# Nanobody design against an Enterococcus FeS cluster biogenesis domain-containing protein

Target sequence: MKITVDEAAKEKISAHLGAGKLLLLTFEDGVGAYSQHAMIHMQTQFSINIISSEMERTDYDEKIPSEIGDFWIKGYSKEDLQEEIRIKFNPRLSTFSLSGEGGMIDDNMGFIDFTKN

Starting nanobody sequence: QVQLVESGGGSVQAGGSLRLSCAASGSTSSIILLGWFRQAPGKEREGVAALIVGTGSTYYANSVKGRFTVSLDNAKNTVYLQMNSLKPEDTALYYCAALARSEDELDPGVLYMYWGQGTQVTVSA

Predicted structure:
């Protein structure tokens, strides 16, 4: 599996990365420390999460490579993904989308930074 | 920026009730979701209850459905968790959480998760 990230999305996400940070691609099923089932009712199925590397991530046991680093996933969530997936940012709408070779997966992704306190 | 301050934790016997409060301050108009998470010793943090600010819709973990109720007082920017029929397995540090939009116009489309410091709930058999 492989994630491509368009230039606008790369710029937005990379601004939140740094030493001691990790990327997640989170299926919003309410399982794990970074998912809320309520997100589905806001039309969000997947989120991009930023966490600190010392934070618990037991459920995130697989990773998908990208040009901006690995995205950690809950391994079972690959059933809802495809072999080549694409993250794009629409600057007009300020929204992220997730698509694959089979088409659109989520046109209203969350982008959530858990490192603010 | 959003600040969250929890209160209402304590010790109670099984079958008892507690009401947690969380006062939100700062950029409260940016908040889209308010909720409660908990973390028991040696376990990962888990979601307990959430409320979507715009619609008032609520969601609960299966382990607390029918026993816990989340509610919001918009005028006070305060979210509550009414916990009834408490069980020893509800013992945990309870965190208020807020999901809010960025106020930085140069960083649109990002959401931030803000956390309170937590309030301890201890339920004895």
């Amino acid at each position: 599996m492989k994630i491509t990230v368009d230039e606008a999305a790369k710029e937005k996400i990379s601004a939140h990365l740094g030493a001691g940070k990790l990327l997640l691609l989170t299926f919003e099923d309410g399982v794990g420390a970074y998912s809320q089932h309520a997100m589905i009712h806001m039309q969000t199925q997947f989120s991009i999460n930023i966490i600190s590397s010392e934070m618990e991530r037991t459920d995130y046991d697989e990773k998908i490579p990208s040009e901006i680093g690995d995205f950690w996933i809950k391994g079972y969530s690959k059933e809802d993904l495809q072999e080549e997936i694409r993250i794009k940012f629409n600057p007009r709408l300020s929204t992220f989308s997730l698509s694959g070779e089979g088409g659109m997966i989520d046109d209203n992704m969350g982008f959530i930074d858990f490192t603010k306190n | 920026q959003v600040q969250l301050v929890e209160s209402g934790g304590g010790s109670v016997q099984a079958g008892g009730s507690l009401r947690l409060s969380c006062a939100a301050s700062g950029s409260t108009s940016s908040i889209i979701l308010l909720g409660w998470f908990r973390q028991a010793p040696g376990k990962e943090r888990e979601g307990v209850a959430a409320l979507i600010v715009g619609t008032g819709s609520t969601y609960y973990a299966n382990s607390v459905k029918g026993r816990f109720t989340v509610s919001l007082d918009n005028a006070k920017n305060t979210v509550y968790l009414q916990m009834n029929s408490l069980k020893p397995e509800d013992t945990a540090l309870y965190y208020c959480a807020a999901l809010a939009r960025s106020e930085d116009e140069l960083d649109p489309g990002v959401l931030y998760m803000y956390w309170g410091q937590g309030t301890q709930v201890t339920v004895s058999a």

All structures and binding effects described here were computed, and would need confirmation by experiment.

## Round 1: L33Y, I52V, L106V, D107E

In the starting binder, L33 (CDR1) grazed target A38 and M42, and I52 (CDR2) rested against M42. In CDR3, L106 brushed target K12, while D107 made a salt bridge to K12 and a hydrogen bond to target H16.

For the binder in complex with the target, this combination was predicted to reduce affinity. No reliable bound structure emerged, so the loss could not be traced to a contact. The starting design remained the parent sequence.

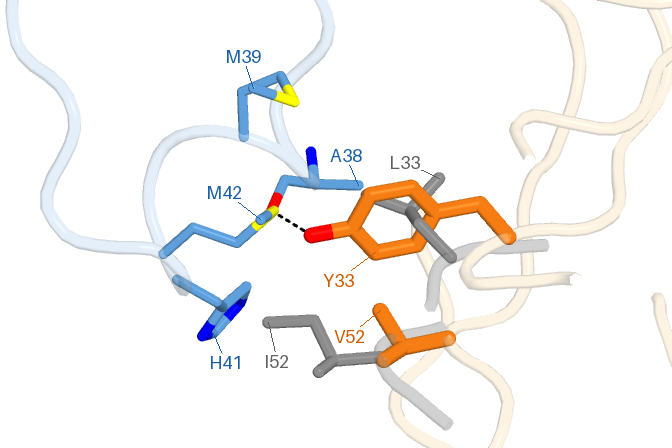
Binder edits L33Y and I52V with target A38, M39, H41 and M42, showing old side chains in gray, new ones in orange and target residues in blue. The close-ups each come from a single predicted structure, whose polar contacts are dashed; the text goes by what most predictions agree on, which may be fewer bonds.

## Round 2: I52T

This edit put a smaller, more polar side chain where binder I52 lay against target M42. Under I52T, predicted binding was worse.

T52 only skimmed target H41 and M42, although binder S57 gained contact with H41. Threonine probably gave up hydrophobic packing without earning a hydrogen bond in return. The edit was dropped.

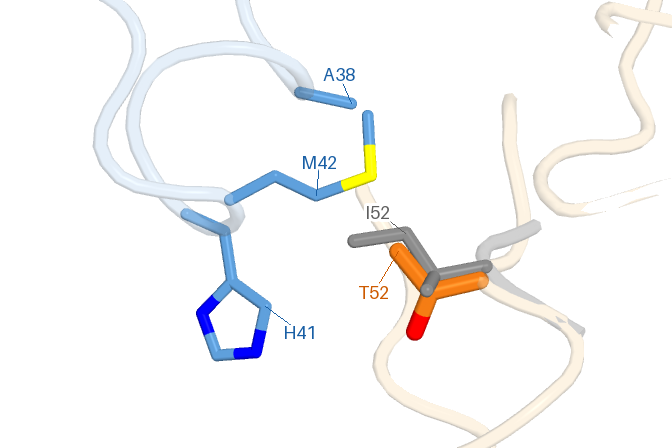
Binder edit I52T with target A38, H41 and M42.

## Round 3: V110L, Y112L, Y114E

In the binder's CDR3, V110 sat against target H16 and F111, Y112 contacted target H16, D113 and K116, and Y114 just reached K116. In the presence of these edits, modelled binding appeared greatly diminished.

The complex was too uncertain to read. Losing the broad ring of Y112 may have mattered, but its effect was not isolated. The parent sequence was retained.

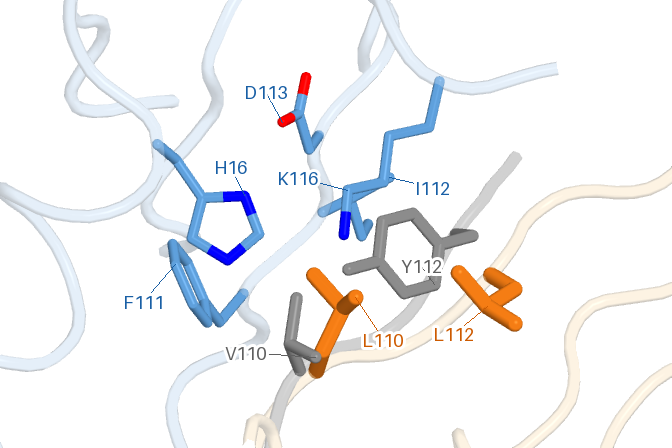
Binder edits V110L and Y112L with target H16, F111, I112, D113 and K116.

## Round 4: L33F, L99M, Y112N

Binder L33 lightly touched target A38 and M42, L99 (CDR3) made hydrophobic contact with target M39 and I112, and Y112 lay along target H16, D113 and K116. With these edits in place, computed binding was much weaker than for the parent sequence.

The binder could not be placed reliably. Y112 had again lost its ring, though added bulk at 33 or a more flexible chain at 99 could also have contributed. None of the edits was kept.

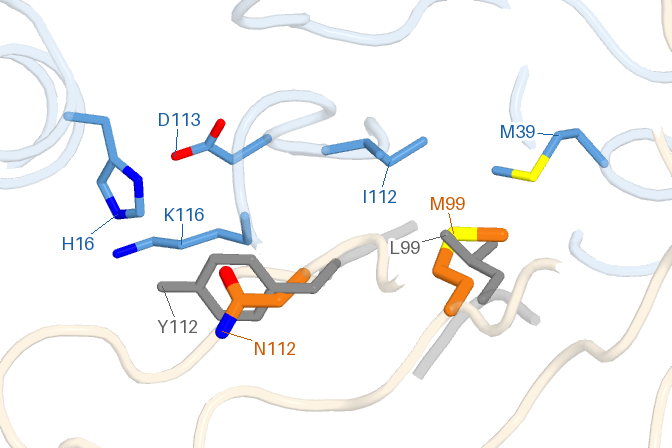
Binder edits L99M and Y112N with target H16, M39, I112, D113 and K116.

## Round 5: I52L, Y59N, V110I

Binder I52 contacted target M42, and V110 contacted target H16 and F111. Y59 (CDR2) leaned on target A38 and H41, hydrogen bonding to the latter. With these edits, the design was predicted to rank far below the parent sequence as a binder.

No dependable structure was available to explain why. Y59N was the most drastic chemical change, but the subtler aliphatic swaps could not be cleared. The set was discarded.

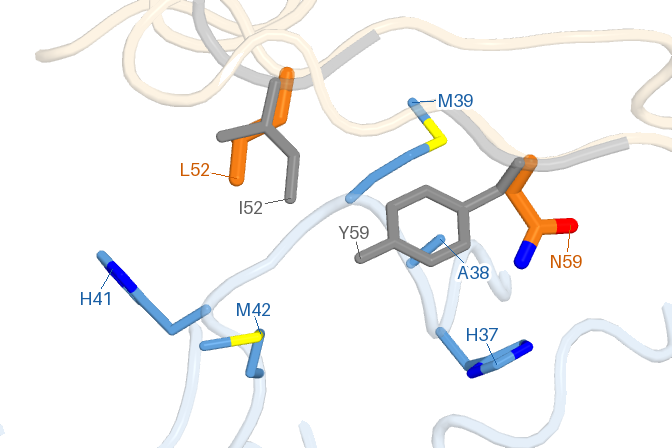
Binder edits Y59N and I52L with target H37, A38, M39, H41 and M42.

## Round 6: Y59F, L106E, D107W, Y112N

Binder Y59 hydrogen bonded to target H41, and L106 grazed target K12. Binder D107 made polar links to target K12 and H16, and Y112 rested on target H16, D113 and K116. In complex with the target, this variant was computed to be strongly affinity-reducing.

Its binding geometry was unresolved. Removing the hydroxyl of Y59, the charge of D107 or the ring of Y112 could each have been costly. The parent sequence stood.

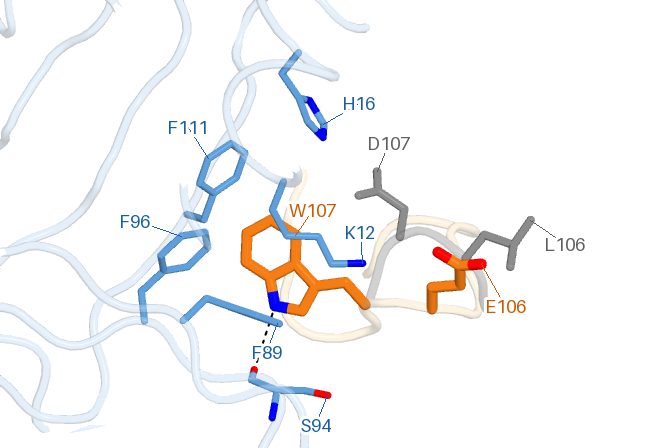
Binder edits D107W and L106E with target K12, H16, F89, S94, F96 and F111.

## Round 7: L33I

This edit moved the branch point of binder L33, which made glancing contact with target A38 and M42. Under L33I, predicted binding was essentially unaffected.

I33 settled more fully against target M42, but with no evident benefit, suggesting that either aliphatic shape fitted. The edit was not adopted in this round.

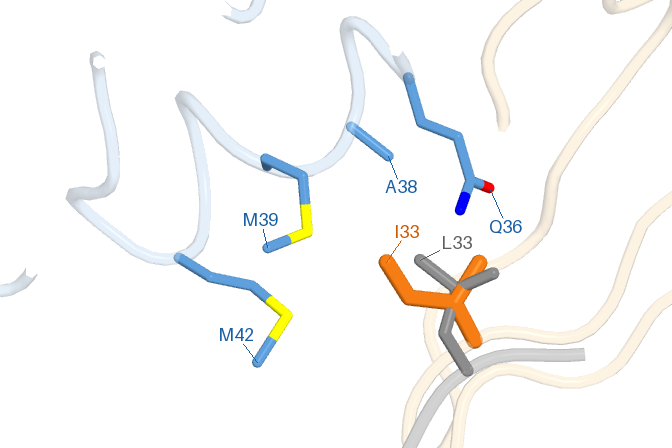
Binder edit L33I with target Q36, A38, M39 and M42.

## Round 8: V110S

Binder V110 presented a nonpolar side chain to target H16, on a helix, and target F111, on a strand. In the presence of V110S, modelled binding appeared enhanced.

S110 kept the F111 contact and hydrogen bonded to target K12 and H16. Binder D107 also gained a backbone hydrogen bond to K12. A small hydroxyl probably suited this site because it could engage polar groups that valine could not. V110S entered the parent sequence.

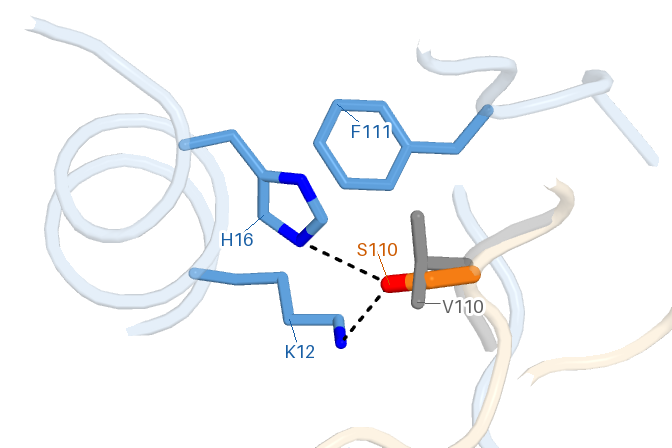
Binder edit V110S with target K12, H16 and F111.

## Round 9: I32L, L33I, G54S, S57T

In the updated parent's CDR1, I32 contacted target M42 and L33 now contacted target Q36. G54 and S57, in CDR2, had no consistent target partner. With these edits in place, predicted binding was stronger than for the parent sequence.

I33 nestled against target A38 and M42, while L32 only brushed M42. T57 just reached target H41, and S54 found no regular partner. L33I alone had been neutral in the earlier background, so the gain may have needed the other edits, but the contacts did not clearly explain it. All were carried forward.

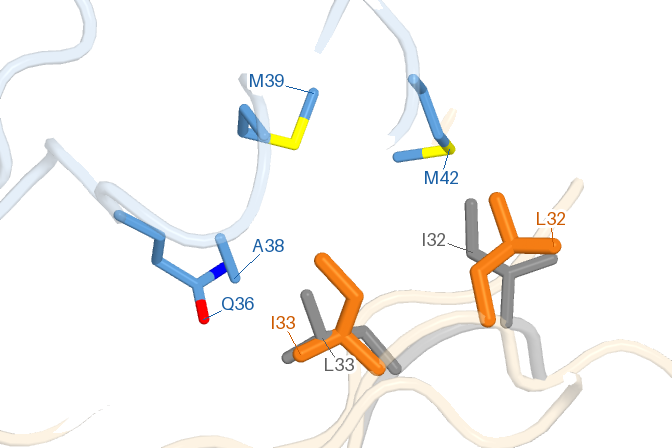
Binder edits L33I and I32L with target Q36, A38, M39 and M42.

## Round 10: S110Q

A longer polar side chain replaced binder S110, which hydrogen bonded to target K12 and H16 and touched target F111. With S110Q, the design was expected to rank far below the parent sequence as a binder.

The nanobody adopted a different orientation, in which Q110 made no persistent target contact. Polarity alone was apparently insufficient, and glutamine was probably too long for the site. Serine was retained.

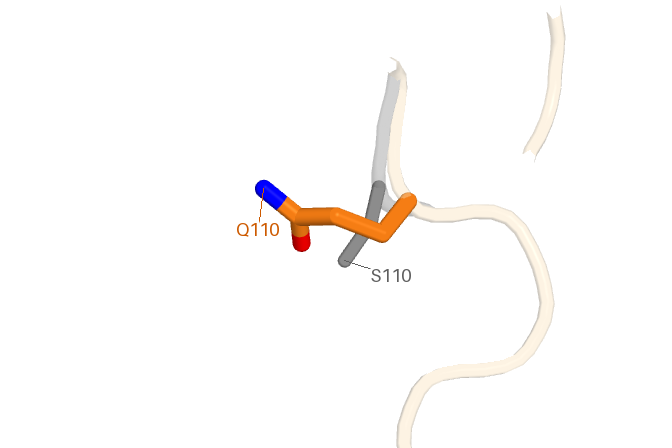
Binder edit S110Q, with the old binder superimposed on the new pose and no target residue near enough to draw.

## Round 11: A50F, I52S, R101P

In the binder's CDR2, A50 skimmed target Q36 and A38, and I52 by now lay against target H41. R101 (CDR3) had no stable target contact. For the binder in complex with the target, this variant was predicted to be strongly affinity-enhancing.

The binder shifted on the target. F50 pressed against target A33 and M39, and S52 both touched M39 and hydrogen bonded to its backbone. P101 still lacked a regular partner. Binder L32 gained target I40, and I33 gained target Q36 and M39. In the framework, F37 left target Q36, and E44 lost both a hydrogen bond to the target T58 backbone and a like-charge approach to target E56.

A larger hydrophobe at 50 and a small donor at 52 plausibly fitted together around target M39, and proline may have stiffened CDR3. No edit could be credited individually, and all joined the parent sequence.

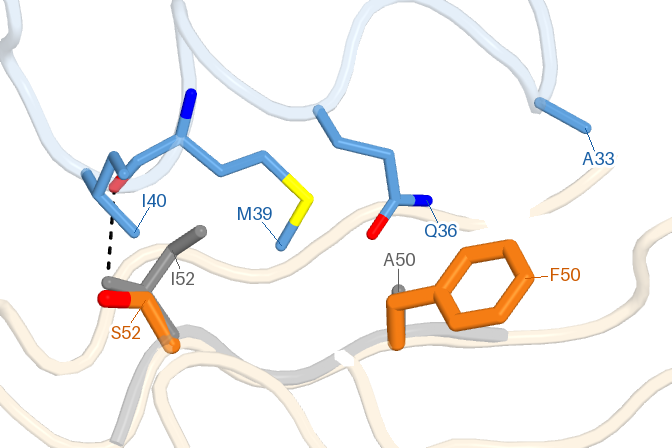
Binder edits A50F and I52S with target A33, Q36, M39 and I40, the old binder superimposed on the new pose.

## Round 12: F50A, S52T, S110V, L111M

Binder F50 contacted target A33 and M39, S52 bonded to the M39 backbone, and S110 bonded to target K12 while touching F111. L111 (CDR3) lay against target H37 and I112 and paired its backbone with target F111 and D113. Under these edits, computed binding was far worse.

A50 only grazed target Q36, T52 touched target I40 instead of M39, and V110 met target H16 and F111 without the K12 bond. M111 kept the backbone pairing and contacted target H41 and I112. Binder I33 lost target Q36 and M39, and F37 lost target M55. Dismantling the M39 contacts and removing the hydroxyl at 110 probably both contributed. The edits were rejected.

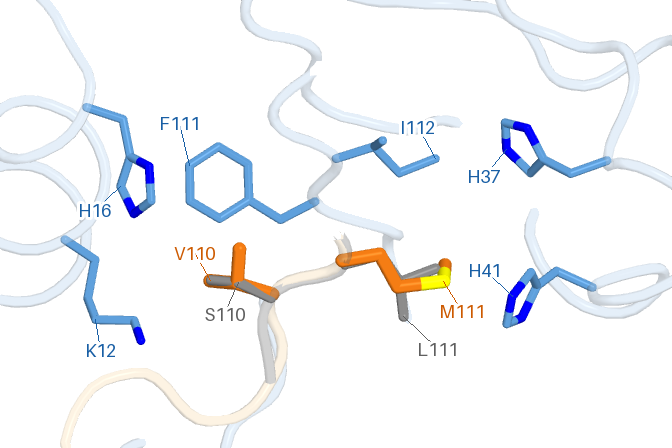
Binder edits L111M and S110V with target K12, H16, H37, H41, F111 and I112.

## Round 13: P108T

Binder P108 (CDR3) rested on target S94, and its backbone hydrogen bonded to target K12. In the presence of P108T, modelled binding appeared largely unaffected.

T108 kept the backbone bond and hydrogen bonded to S94, while framework W115 gained contact with target F114. These gains may have been offset by the loss of proline's rigidity. P108 stayed.

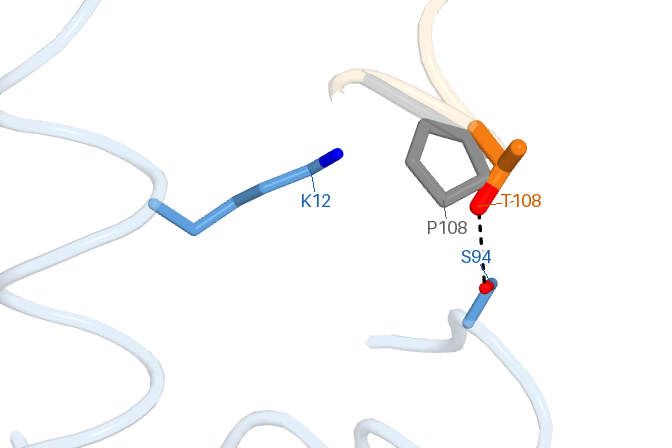
Binder edit P108T with target K12 and S94.

## Round 14: I33Y

A large aromatic side chain replaced binder I33, which sat among target Q36, M39 and I40. With I33Y in place, predicted binding was much weaker than for the parent sequence.

Y33 retained only I40. Binder L32 lost target I40, and F37 lost target A33 and M55. New contacts from binder F50 to target Q36 and binder Y114 to target K116 did not compensate. The ring was probably too bulky, consistent with the aromatic edits at 33 in rounds 1 and 4. Isoleucine was kept.

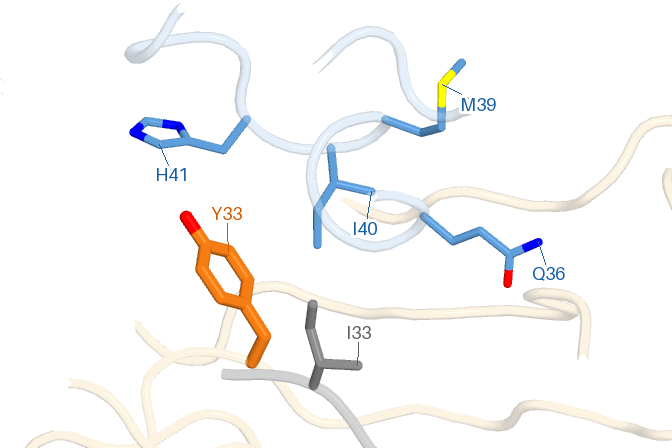
Binder edit I33Y with target Q36, M39, I40 and H41.

## Round 15: L32M

Flexible, unbranched methionine replaced binder L32, which leaned on target I40. With L32M, the design was predicted to rank alongside the parent sequence as a binder.

M32 made only marginal contact with I40, while binder L99 gained target Q36. Close packing at 32 therefore seemed dispensable. The parent sequence was left unchanged.

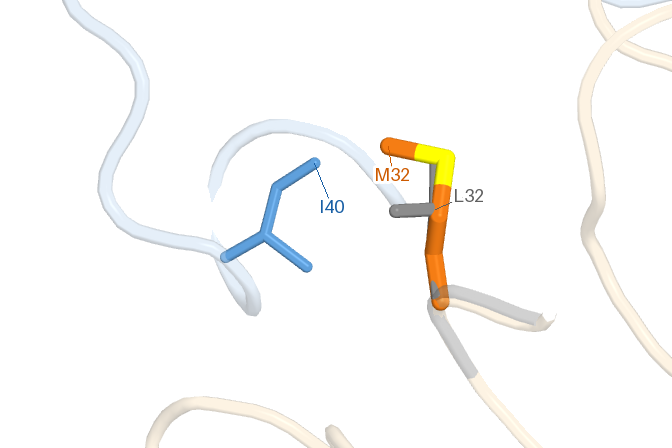
Binder edit L32M with target I40.

## The resulting design: I32L, L33I, A50F, I52S, G54S, S57T, R101P, V110S

The best design came from round 11 and included the edits of rounds 8 and 9. It was predicted to bind far better than the start, with a confidently modelled interface.

Final sequence: QVQLVESGGGSVQAGGSLRLSCAASGSTSSILILGWFRQAPGKEREGVAFLSVSTGTTYYANSVKGRFTVSLDNAKNTVYLQMNSLKPEDTALYYCAALAPSEDELDPGSLYMYWGQGTQVTVSA

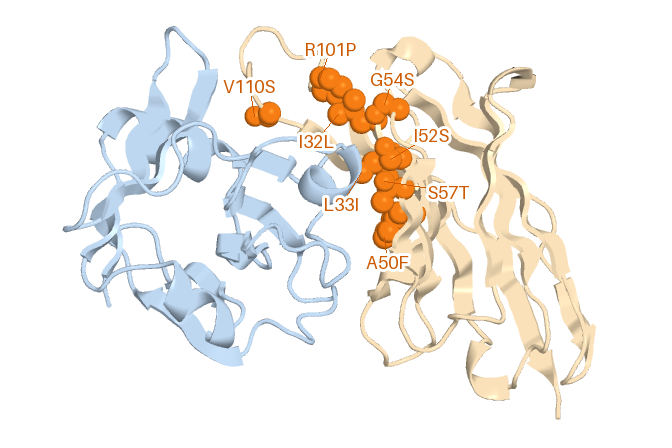
The whole final complex, with the target in pale blue, the binder in pale orange and side chains that differ from the start as orange spheres.

## What the predictions favored

In CDR3, the predictions favored backbone pairing of binder L111 and M113 with the target strand spanning F111 to D113. Nearby, target K12 and H16 were matched by an acid at binder 107 and a small hydroxyl at 110, where serine outranked valine and glutamine in single edits. Binder Y112, against target H16 and K116, looked worth preserving, although it and D107 were only changed alongside other edits.

Around target M39 and I40, the favored binder had an aliphatic residue at 33, aromatics at 50 and 59, and small hydroxyl residues at 52 and 55 bonding to the M39 backbone. Support for F50 and S52 came only from combined edits, so they are best carried together. The framework also took part, with binder R45 forming a salt bridge to target E54 and backbone bonds to E54 and E56, though no edit tested it.

Binder positions 32 and 108 tolerated the replacements tried. The predictions argued against an aromatic at 33, a long side chain at 110, threonine at 52, and combinations that removed Y59, D107 or Y112.